# Fitting a helical minibinder to a TlpA family reductase

A lone tryptophan sits in a loop just ahead of the paired cysteines of the target, a TlpA family protein disulfide reductase from Thalassotalea euphylliae. Around it lies a mixed surface of hydrophobic and acidic side chains, against which a 63-residue minibinder was modelled. All structures and outcomes here came from prediction, and real binding may differ.

Target sequence: MAVFPVQALERGDKVPEHIAEQMALDPNKITVVDFFASWCVSCRIELPEINELSQHLNDPQVAFVGVEVDEELVLAEQFLAQMQLKFPVVMDQNQQVISAFEPLGMPALYYVYNNQILGVRFGAIPDIGQVVINDLATLRGQ

Starting binder: QLSPEELEEKEEELEIMEKMLKNLENMLKQTKDGESRRALYYQYKFYRRFYYKRKRRIYYFRR

Backbone model:
Amino acid sequence: MAVFPVQALERGDKVPEHIAEQMALDPNKITVVDFFASWCVSCRIELPEINELSQHLNDPQVAFVGVEVDEELVLAEQFLAQMQLKFPVVMDQNQQVISAFEPLGMPALYYVYNNQILGVRFGAIPDIGQVVINDLATLRGQ
Amino acid sequence: QLSPEELEEKEEELEIMEKMLKNLENMLKQTKDGESRRALYYQYKFYRRFYYKRKRRIYYFRR
Repeated sequence: MAVFPVQALERGDKVPEHIAEQMALDPNKITVVDFFASWCVSCRIELPEINELSQHLNDPQVAFVGVEVDEELVLAEQFLAQMQLKFPVVMDQNQQVISAFEPLGMPALYYVYNNQILGVRFGAIPDIGQVVINDLATLRGQ
Repeated sequence: QLSPEELEEKEEELEIMEKMLKNLENMLKQTKDGESRRALYYQYKFYRRFYYKRKRRIYYFRR
């Protein structure tokens, strides 16, 4: 059977329903999706800033979802114990979720609304908490 | 299916990933510490997987 290649999810694309369900995406909110792994040095630096933002943003129209992509569960569990994230984290040890997105770099951050990708950011970003605040304002039409 | 502009964008993305993979390969050759080397290997394996998926799709679209 000839199979057309499935493109990596990009800005403007819809997240497939089965992937959105695994991520528990709320279609009525802008979800800040953060892909990370224990081997990602920049993720270790940026995650505390995202965690702080998630607790203090106080915006009912915004949700945060982490996706932990270490293949070995022990590494994932140890990393999460260190990070103490207060937003939900999807355990993606089989990498089915991140394989749909195919980010160009790590950390990888996606803004998703109504299962549609509104924006992406790849790689280490200084002052990521403020960057996310600004991005959310832009996505809301500001 | 891709426009020429879209194909060019995908080729540029592939070049970025290729440079990253070459850099990780060099770092793996130079790194002796087992824990650091293991972390680099997971990172290399991650990017290699997605690099070859993208490369295969680009070859498909060029035809």

The binder's second helix ran from target Trp39, past Ile98 and Glu102, to the target's N-terminal loop, while its first helix lay beside target Leu104 and Glu10. Each design was built on and compared with the baseline, the best sequence up to that point.

## 1. Histidine in place of Phe50

Phe50, in the binder's second helix, packed against target Ile98, Ser99 and Glu102. Histidine here was predicted to destabilize the complex severely. It only grazed target Gln95, Ile98 and Ser99, and binder Arg49 lost its hydrogen bond to Ser99. The smaller, more polar ring probably filled this spot poorly.

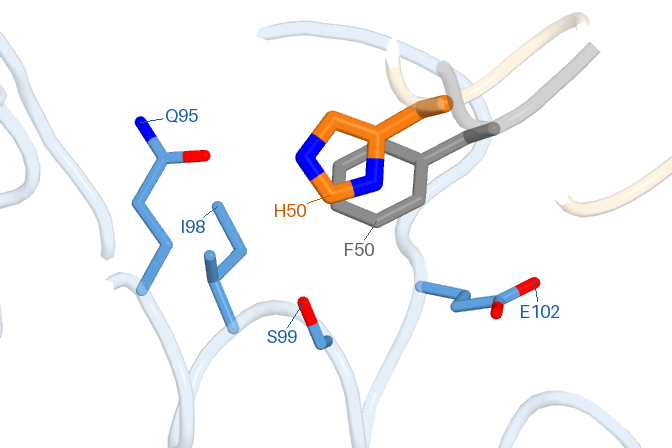
Histidine in place of Phe50 near Gln95, Ile98, Ser99 and Glu102, with the old side chain gray, the new one orange and target residues blue. These views use one predicted model apiece and draw its polar contacts as dashes; a bond that most other predictions lack is treated as absent in the text.

## 2. Tryptophan in place of Glu13, tyrosine in place of Lys53

Binder Glu13 lay on target Leu104, close to the like charge of Glu10, and Lys53 formed a salt bridge with target Glu102. Predicted binding was reduced. Trp13 still touched Leu104, but binder Met17 no longer did, and Tyr53 hardly reached Glu102. The missing salt bridge was a plausible cause, though the mutations were not separated.

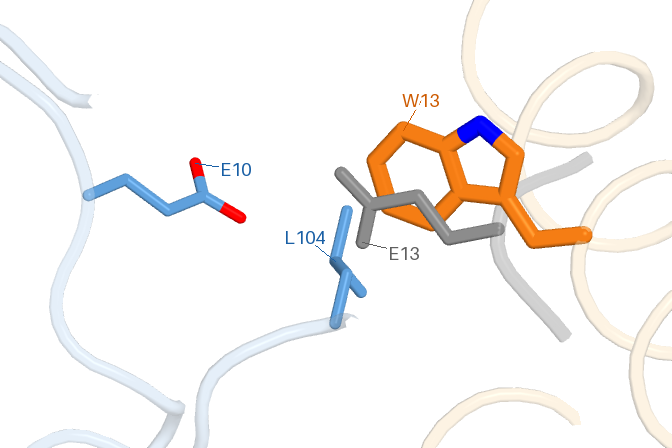
Tryptophan in place of Glu13, with target Glu10 and Leu104.

## 3. Histidine in place of Ile16, leucine in place of Phe46

Ile16, in the first helix, had no steady target contact, while Phe46, in the second, rested on target Trp39, Ile98 and Met106. The pair was predicted to stabilize the complex and became the baseline.

His16 just brushed Leu104, and Leu46 kept Trp39 and Ile98. Binder Phe50 reached target Pro103, Lys53 bonded to the Ser99 backbone, and Arg54 gained a salt bridge with Glu102, although Tyr42 left target Leu75. The smaller leucine may have let the helix settle, but either mutation could have contributed.

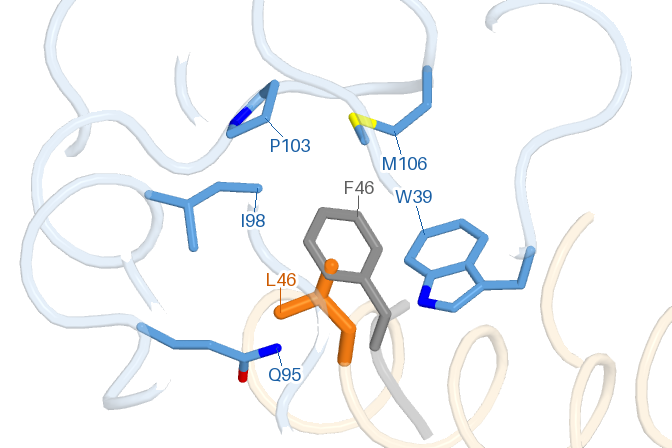
Leucine in place of Phe46, among target Trp39, Gln95, Ile98, Pro103 and Met106.

## 4. Alanine in place of Glu13

Alanine removed the binder charge that sat beside target Leu104 and near Glu10. The mutation was predicted to be neutral, and the baseline stood. Ala13 still touched Leu104, and binder His16 gained packing and a backbone hydrogen bond there. The like charges had apparently cost little.

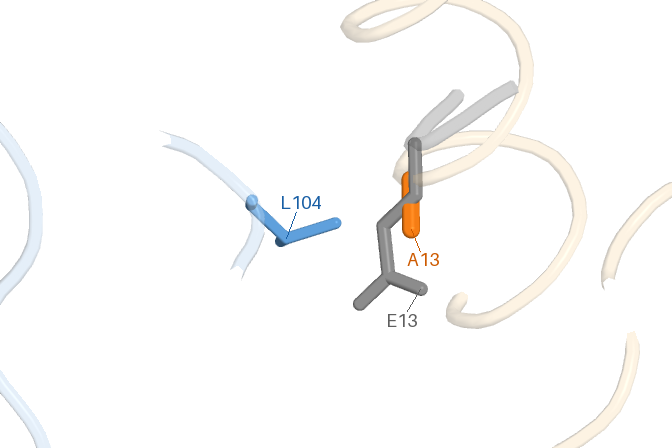
Alanine in place of Glu13, beside target Leu104.

## 5. Arginine in place of Lys10, isoleucine in place of Arg54

Binder Lys10 paired with target Glu10. Arg54 held target Glu102 by both side chain and backbone, and leaned on Leu104. The result was a large predicted loss. No reliable binding arrangement emerged, so new contacts could not be read. Arginine preserved the charge at position 10, which made the loss of Arg54 the likelier cause.

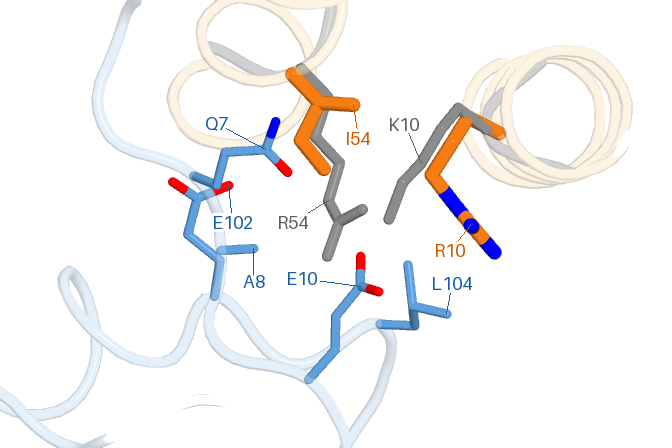
Isoleucine in place of Arg54 and arginine in place of Lys10, laid onto the earlier pose beside target Gln7, Ala8, Glu10, Glu102 and Leu104.

## 6. Phenylalanine in place of Gln43, tyrosine in place of Leu46

Both original binder residues lay against target Trp39, with Leu46 also touching Ile98. Together the mutations were predicted to be very harmful. Phe43 met Trp39 and Met106, and Tyr46 bonded to the Ile98 backbone, but the binder shifted, breaking its polar links to target Glu71 and Glu72. Two added rings may have been too bulky for the original fit.

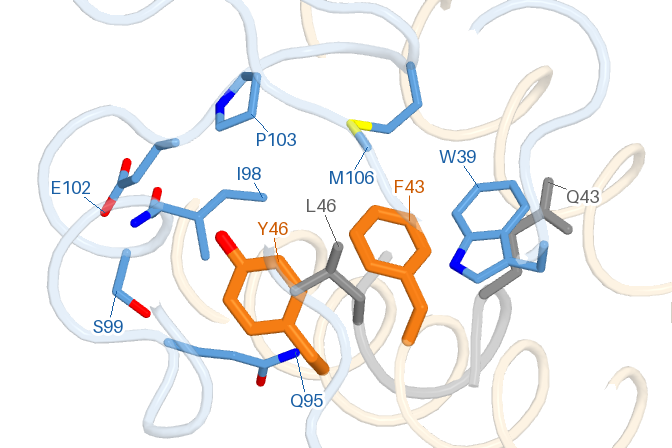
Tyrosine in place of Leu46 and phenylalanine in place of Gln43, near target Trp39, Ile98 and Met106.

## 7. Leucine in place of Met17

Met17, in the binder's first helix, packed on target Leu104. With leucine, predicted binding was improved, and this design became the baseline. Leu17 kept the contact, while binder His16 packed on Leu104 and bonded to its backbone. Those histidine contacts had brought no gain in design 4, so the benefit may have come from leucine being less flexible than methionine.

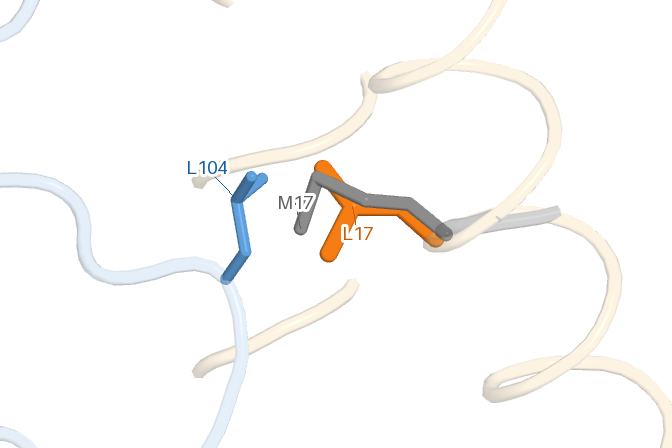
Leucine in place of Met17, against target Leu104.

## 8. Tyrosine in place of Phe61

Near the binder's C-terminus, Phe61 rested on target Gln7. Adding a hydroxyl left predicted binding unchanged, and phenylalanine stayed. Tyr61 traded packing for a hydrogen bond to Gln7, probably an even exchange at the edge of the site, where water competes.

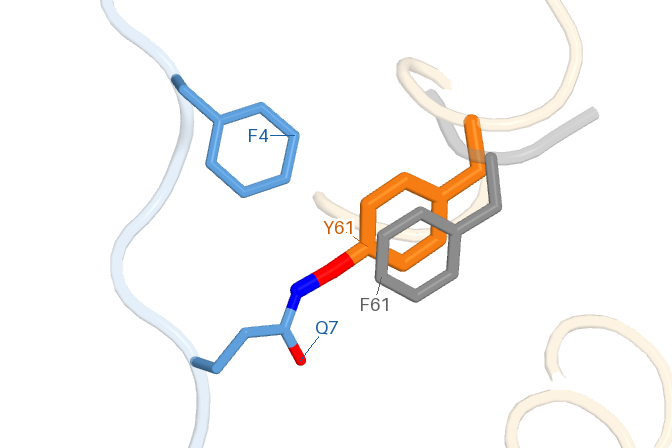
Tyrosine in place of Phe61, with target Phe4 and Gln7.

## 9. Leucine in place of Gln43

Binder Gln43 lay against the ring of target Trp39. Leucine on its own was predicted to be strongly deleterious. It lost Trp39 and scarcely touched Met106, and the binder moved, pulling its Tyr42 off target Glu72. With design 6, this suggested that glutamine's shape or polarity helped position the helix in a way that greater hydrophobicity could not replace.

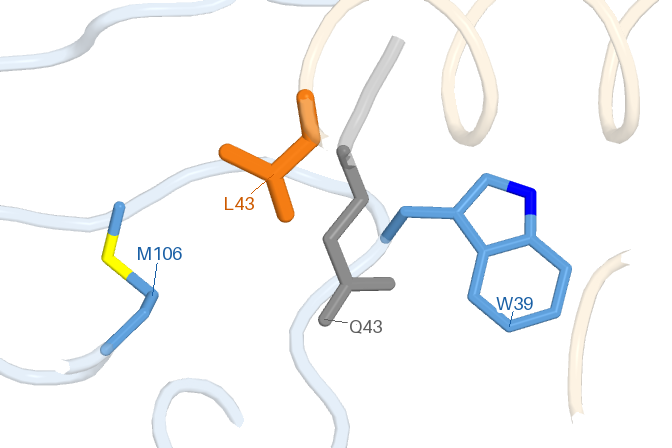
Leucine in place of Gln43, near target Trp39 and Met106.

## 10. Alanine in place of Glu13, aspartate in place of Ala39

Binder Glu13 touched target Leu104, and binder Ala39 made only glancing contact with target Trp39. This combination was predicted to be harmless but no better, and it was set aside. Ala13 kept Leu104, Asp39 packed on the tryptophan and binder Arg38 reached target Leu75, while binder Tyr60 left Phe4. These peripheral changes may have cancelled out.

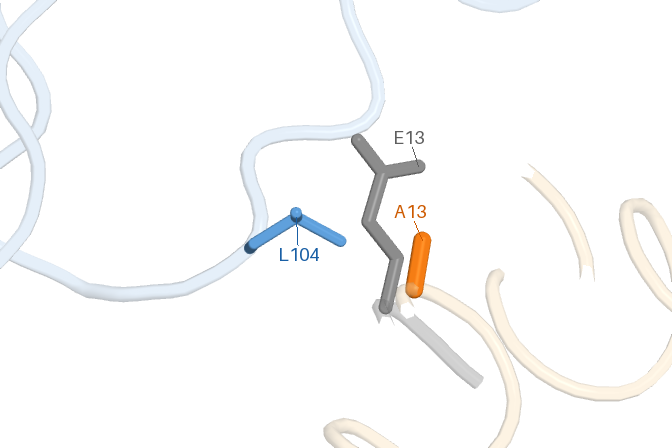
Alanine in place of Glu13, next to target Leu104.

## 11. Tyrosine in place of Phe50

Binder Phe50 now sat among target Ile98, Ser99, Glu102 and Pro103. Predicted binding was sharply reduced with tyrosine. The new hydroxyl found the Ile98 backbone, but packing on that residue disappeared, and binder Arg49 and Lys53 both lost their hydrogen bonds to Ser99. Like the histidine result, this pointed to a snug site that preferred a nonpolar ring.

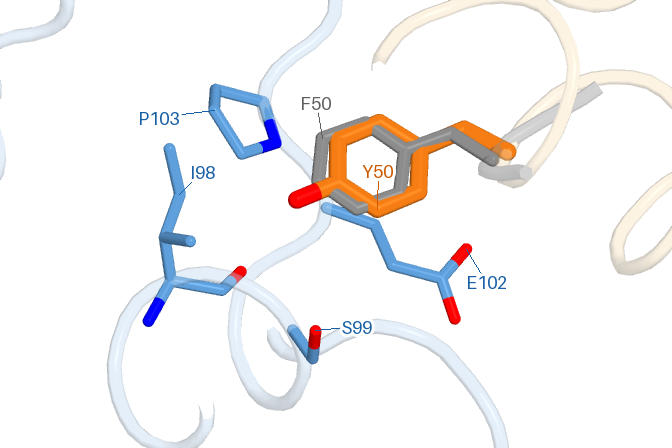
Tyrosine in place of Phe50, among target Ile98, Ser99, Glu102 and Pro103.

## 12. Isoleucine in place of Arg54

This time binder Arg54, with its links to target Glu102 and Leu104, was replaced alone. A large predicted loss followed. Ile54 made only marginal contact with Glu102, the binder shifted, and its Arg57 let go of target Pro5, Glu102 and the Val6 backbone. Arginine's reach and charge seemed to anchor this end of the helix, which could also account for design 5.

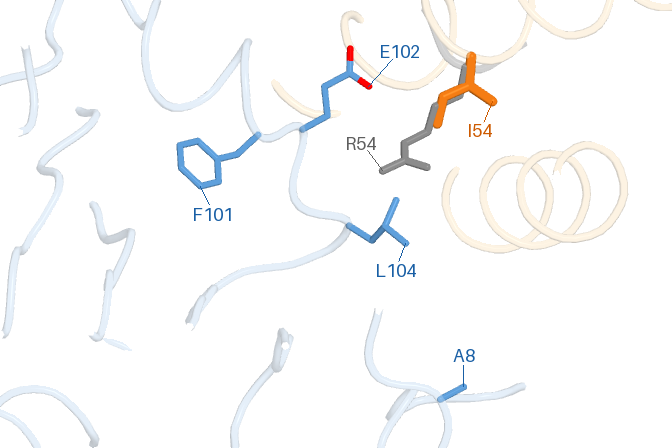
Isoleucine in place of Arg54, with target Ala8, Phe101, Glu102 and Leu104.

## 13. Lysine in place of Tyr42

Binder Tyr42 packed on target Glu71 and Glu72 and hydrogen-bonded to the latter. Lysine was predicted to be neutral and was not carried forward. It formed a salt bridge with Glu72 and lay against Trp39, apparently an equivalent way to meet this acidic patch.

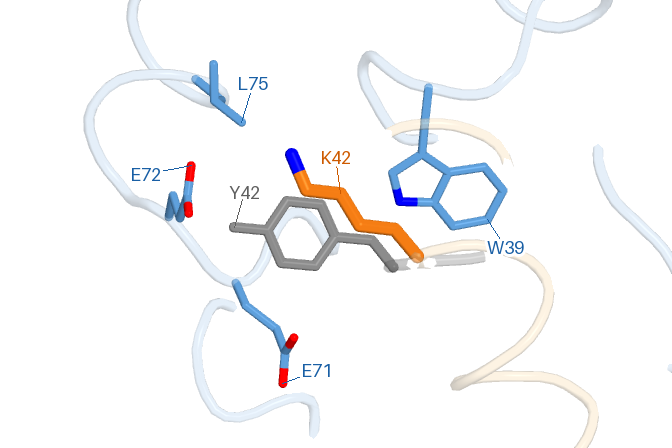
Lysine in place of Tyr42, near target Trp39, Glu71, Glu72 and Leu75.

## 14. Tyrosines in place of Leu46 and Arg49

Binder Leu46 touched target Trp39 and Ile98, while Arg49 hydrogen-bonded to Gln95 and Ser99. The two mutations were predicted to destabilize the complex. Tyr46 added target Met106, but Tyr49 merely skimmed Ser99, and binder Phe50 lost Pro103. Either the missing arginine bonds or the bulk at position 46 could have been responsible.

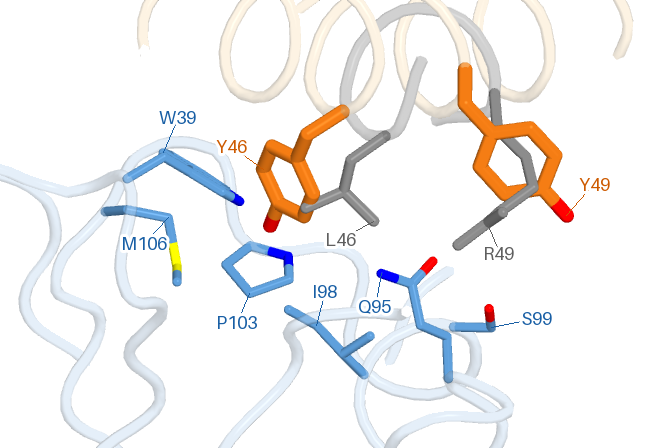
Tyrosines in place of Leu46 and Arg49, near target Trp39, Gln95, Ile98, Ser99 and Met106.

## 15. Valine in place of Ile58

Ile58, late in the binder's second helix, had no lasting contact with the target. Shortening it left predicted binding unchanged, so the baseline remained. Valine stayed clear of the target too, which probably explained the indifference.

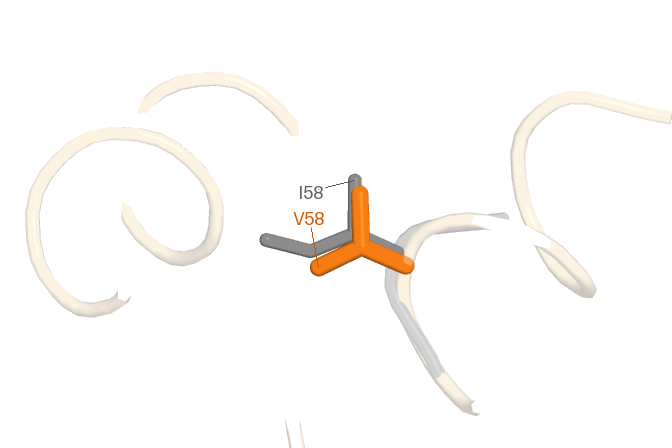
Valine in place of Ile58, with no target residue close enough to draw.

## 16. Arginine in place of Lys45

Binder Lys45 formed a salt bridge with target Glu71. The swap brought neither a predicted gain nor a loss, and lysine was retained. Arginine made the same bridge, suggesting that either positive side chain would serve.

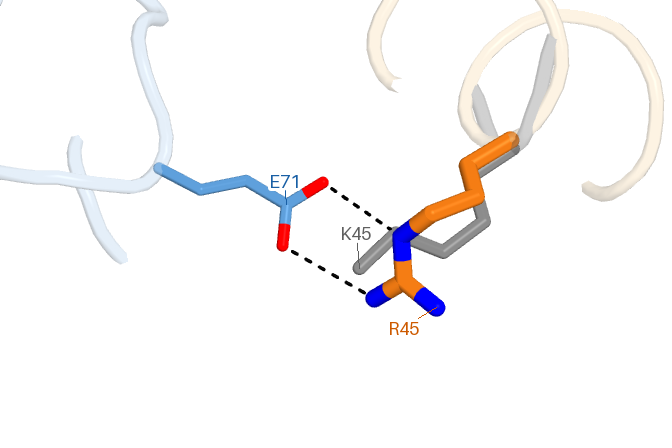
Arginine in place of Lys45, with target Glu71.

## 17. Glutamine in place of Glu13, alanine in place of Leu46

Binder Glu13 lay by target Glu10 and Leu104, and Leu46 spanned Trp39 and Ile98. This design was predicted to be strongly deleterious. Gln13 gained a hydrogen bond to Glu10, but Ala46 lost Ile98 and hardly met Trp39. Since position 13 had tolerated losing its charge, a gap at position 46 was the more probable cause.

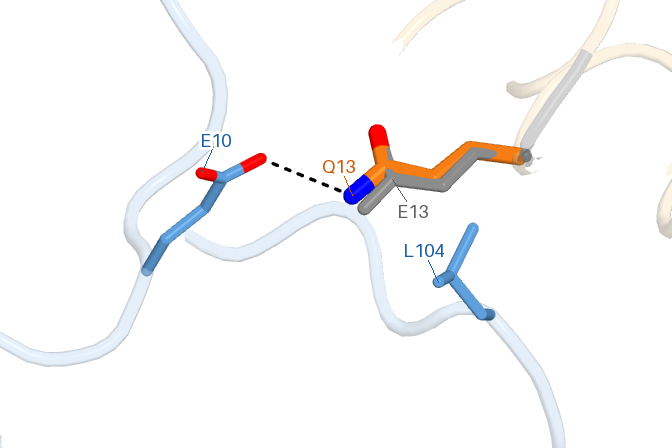
Glutamine in place of Glu13, with target Glu10 and Leu104.

## What this target wants from a binder

The best sequence was design 7, with histidine in place of Ile16, leucine in place of Met17 and leucine in place of Phe46. Its interface was confidently modelled, and its predicted binding was greatly improved over the start.

Final binder: QLSPEELEEKEEELEHLEKMLKNLENMLKQTKDGESRRALYYQYKLYRRFYYKRKRRIYYFRR

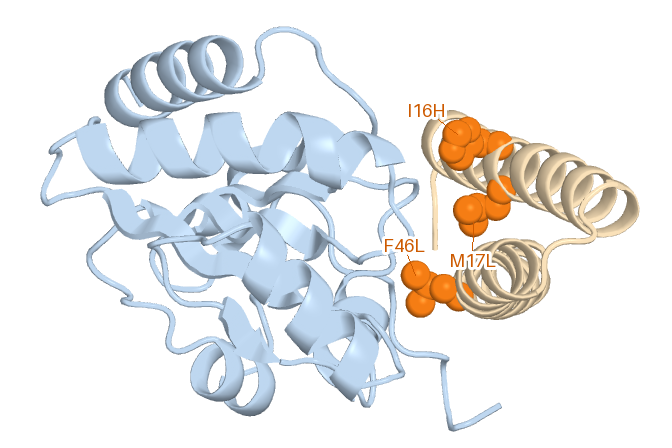
The final complex, with the target pale blue, the binder pale orange and side chains differing from the start as orange spheres.

The predictions favored a closely fitted core on the binder's second helix: phenylalanine at 50 against target Ile98 and Pro103, a medium hydrophobic residue such as leucine at 46 between Trp39 and Ile98, and glutamine at 43 on Trp39. Around it they favored long positive side chains, above all Arg54, joined by Lys53 and Arg57 at target Glu102, with Arg49 bonding to Gln95 and Ser99. On the first helix, Leu17 and His16 covered target Leu104.

Binder positions 13, 42, 45, 58 and 61 each accepted an alternative. The changes to avoid were polar rings at 50, hydrophobic replacements at 43 or 54 and, less certainly, alanine or tyrosine at 46 and tyrosine at 49 or 53. A new hydrogen bond did not make up for disturbed core packing in these models.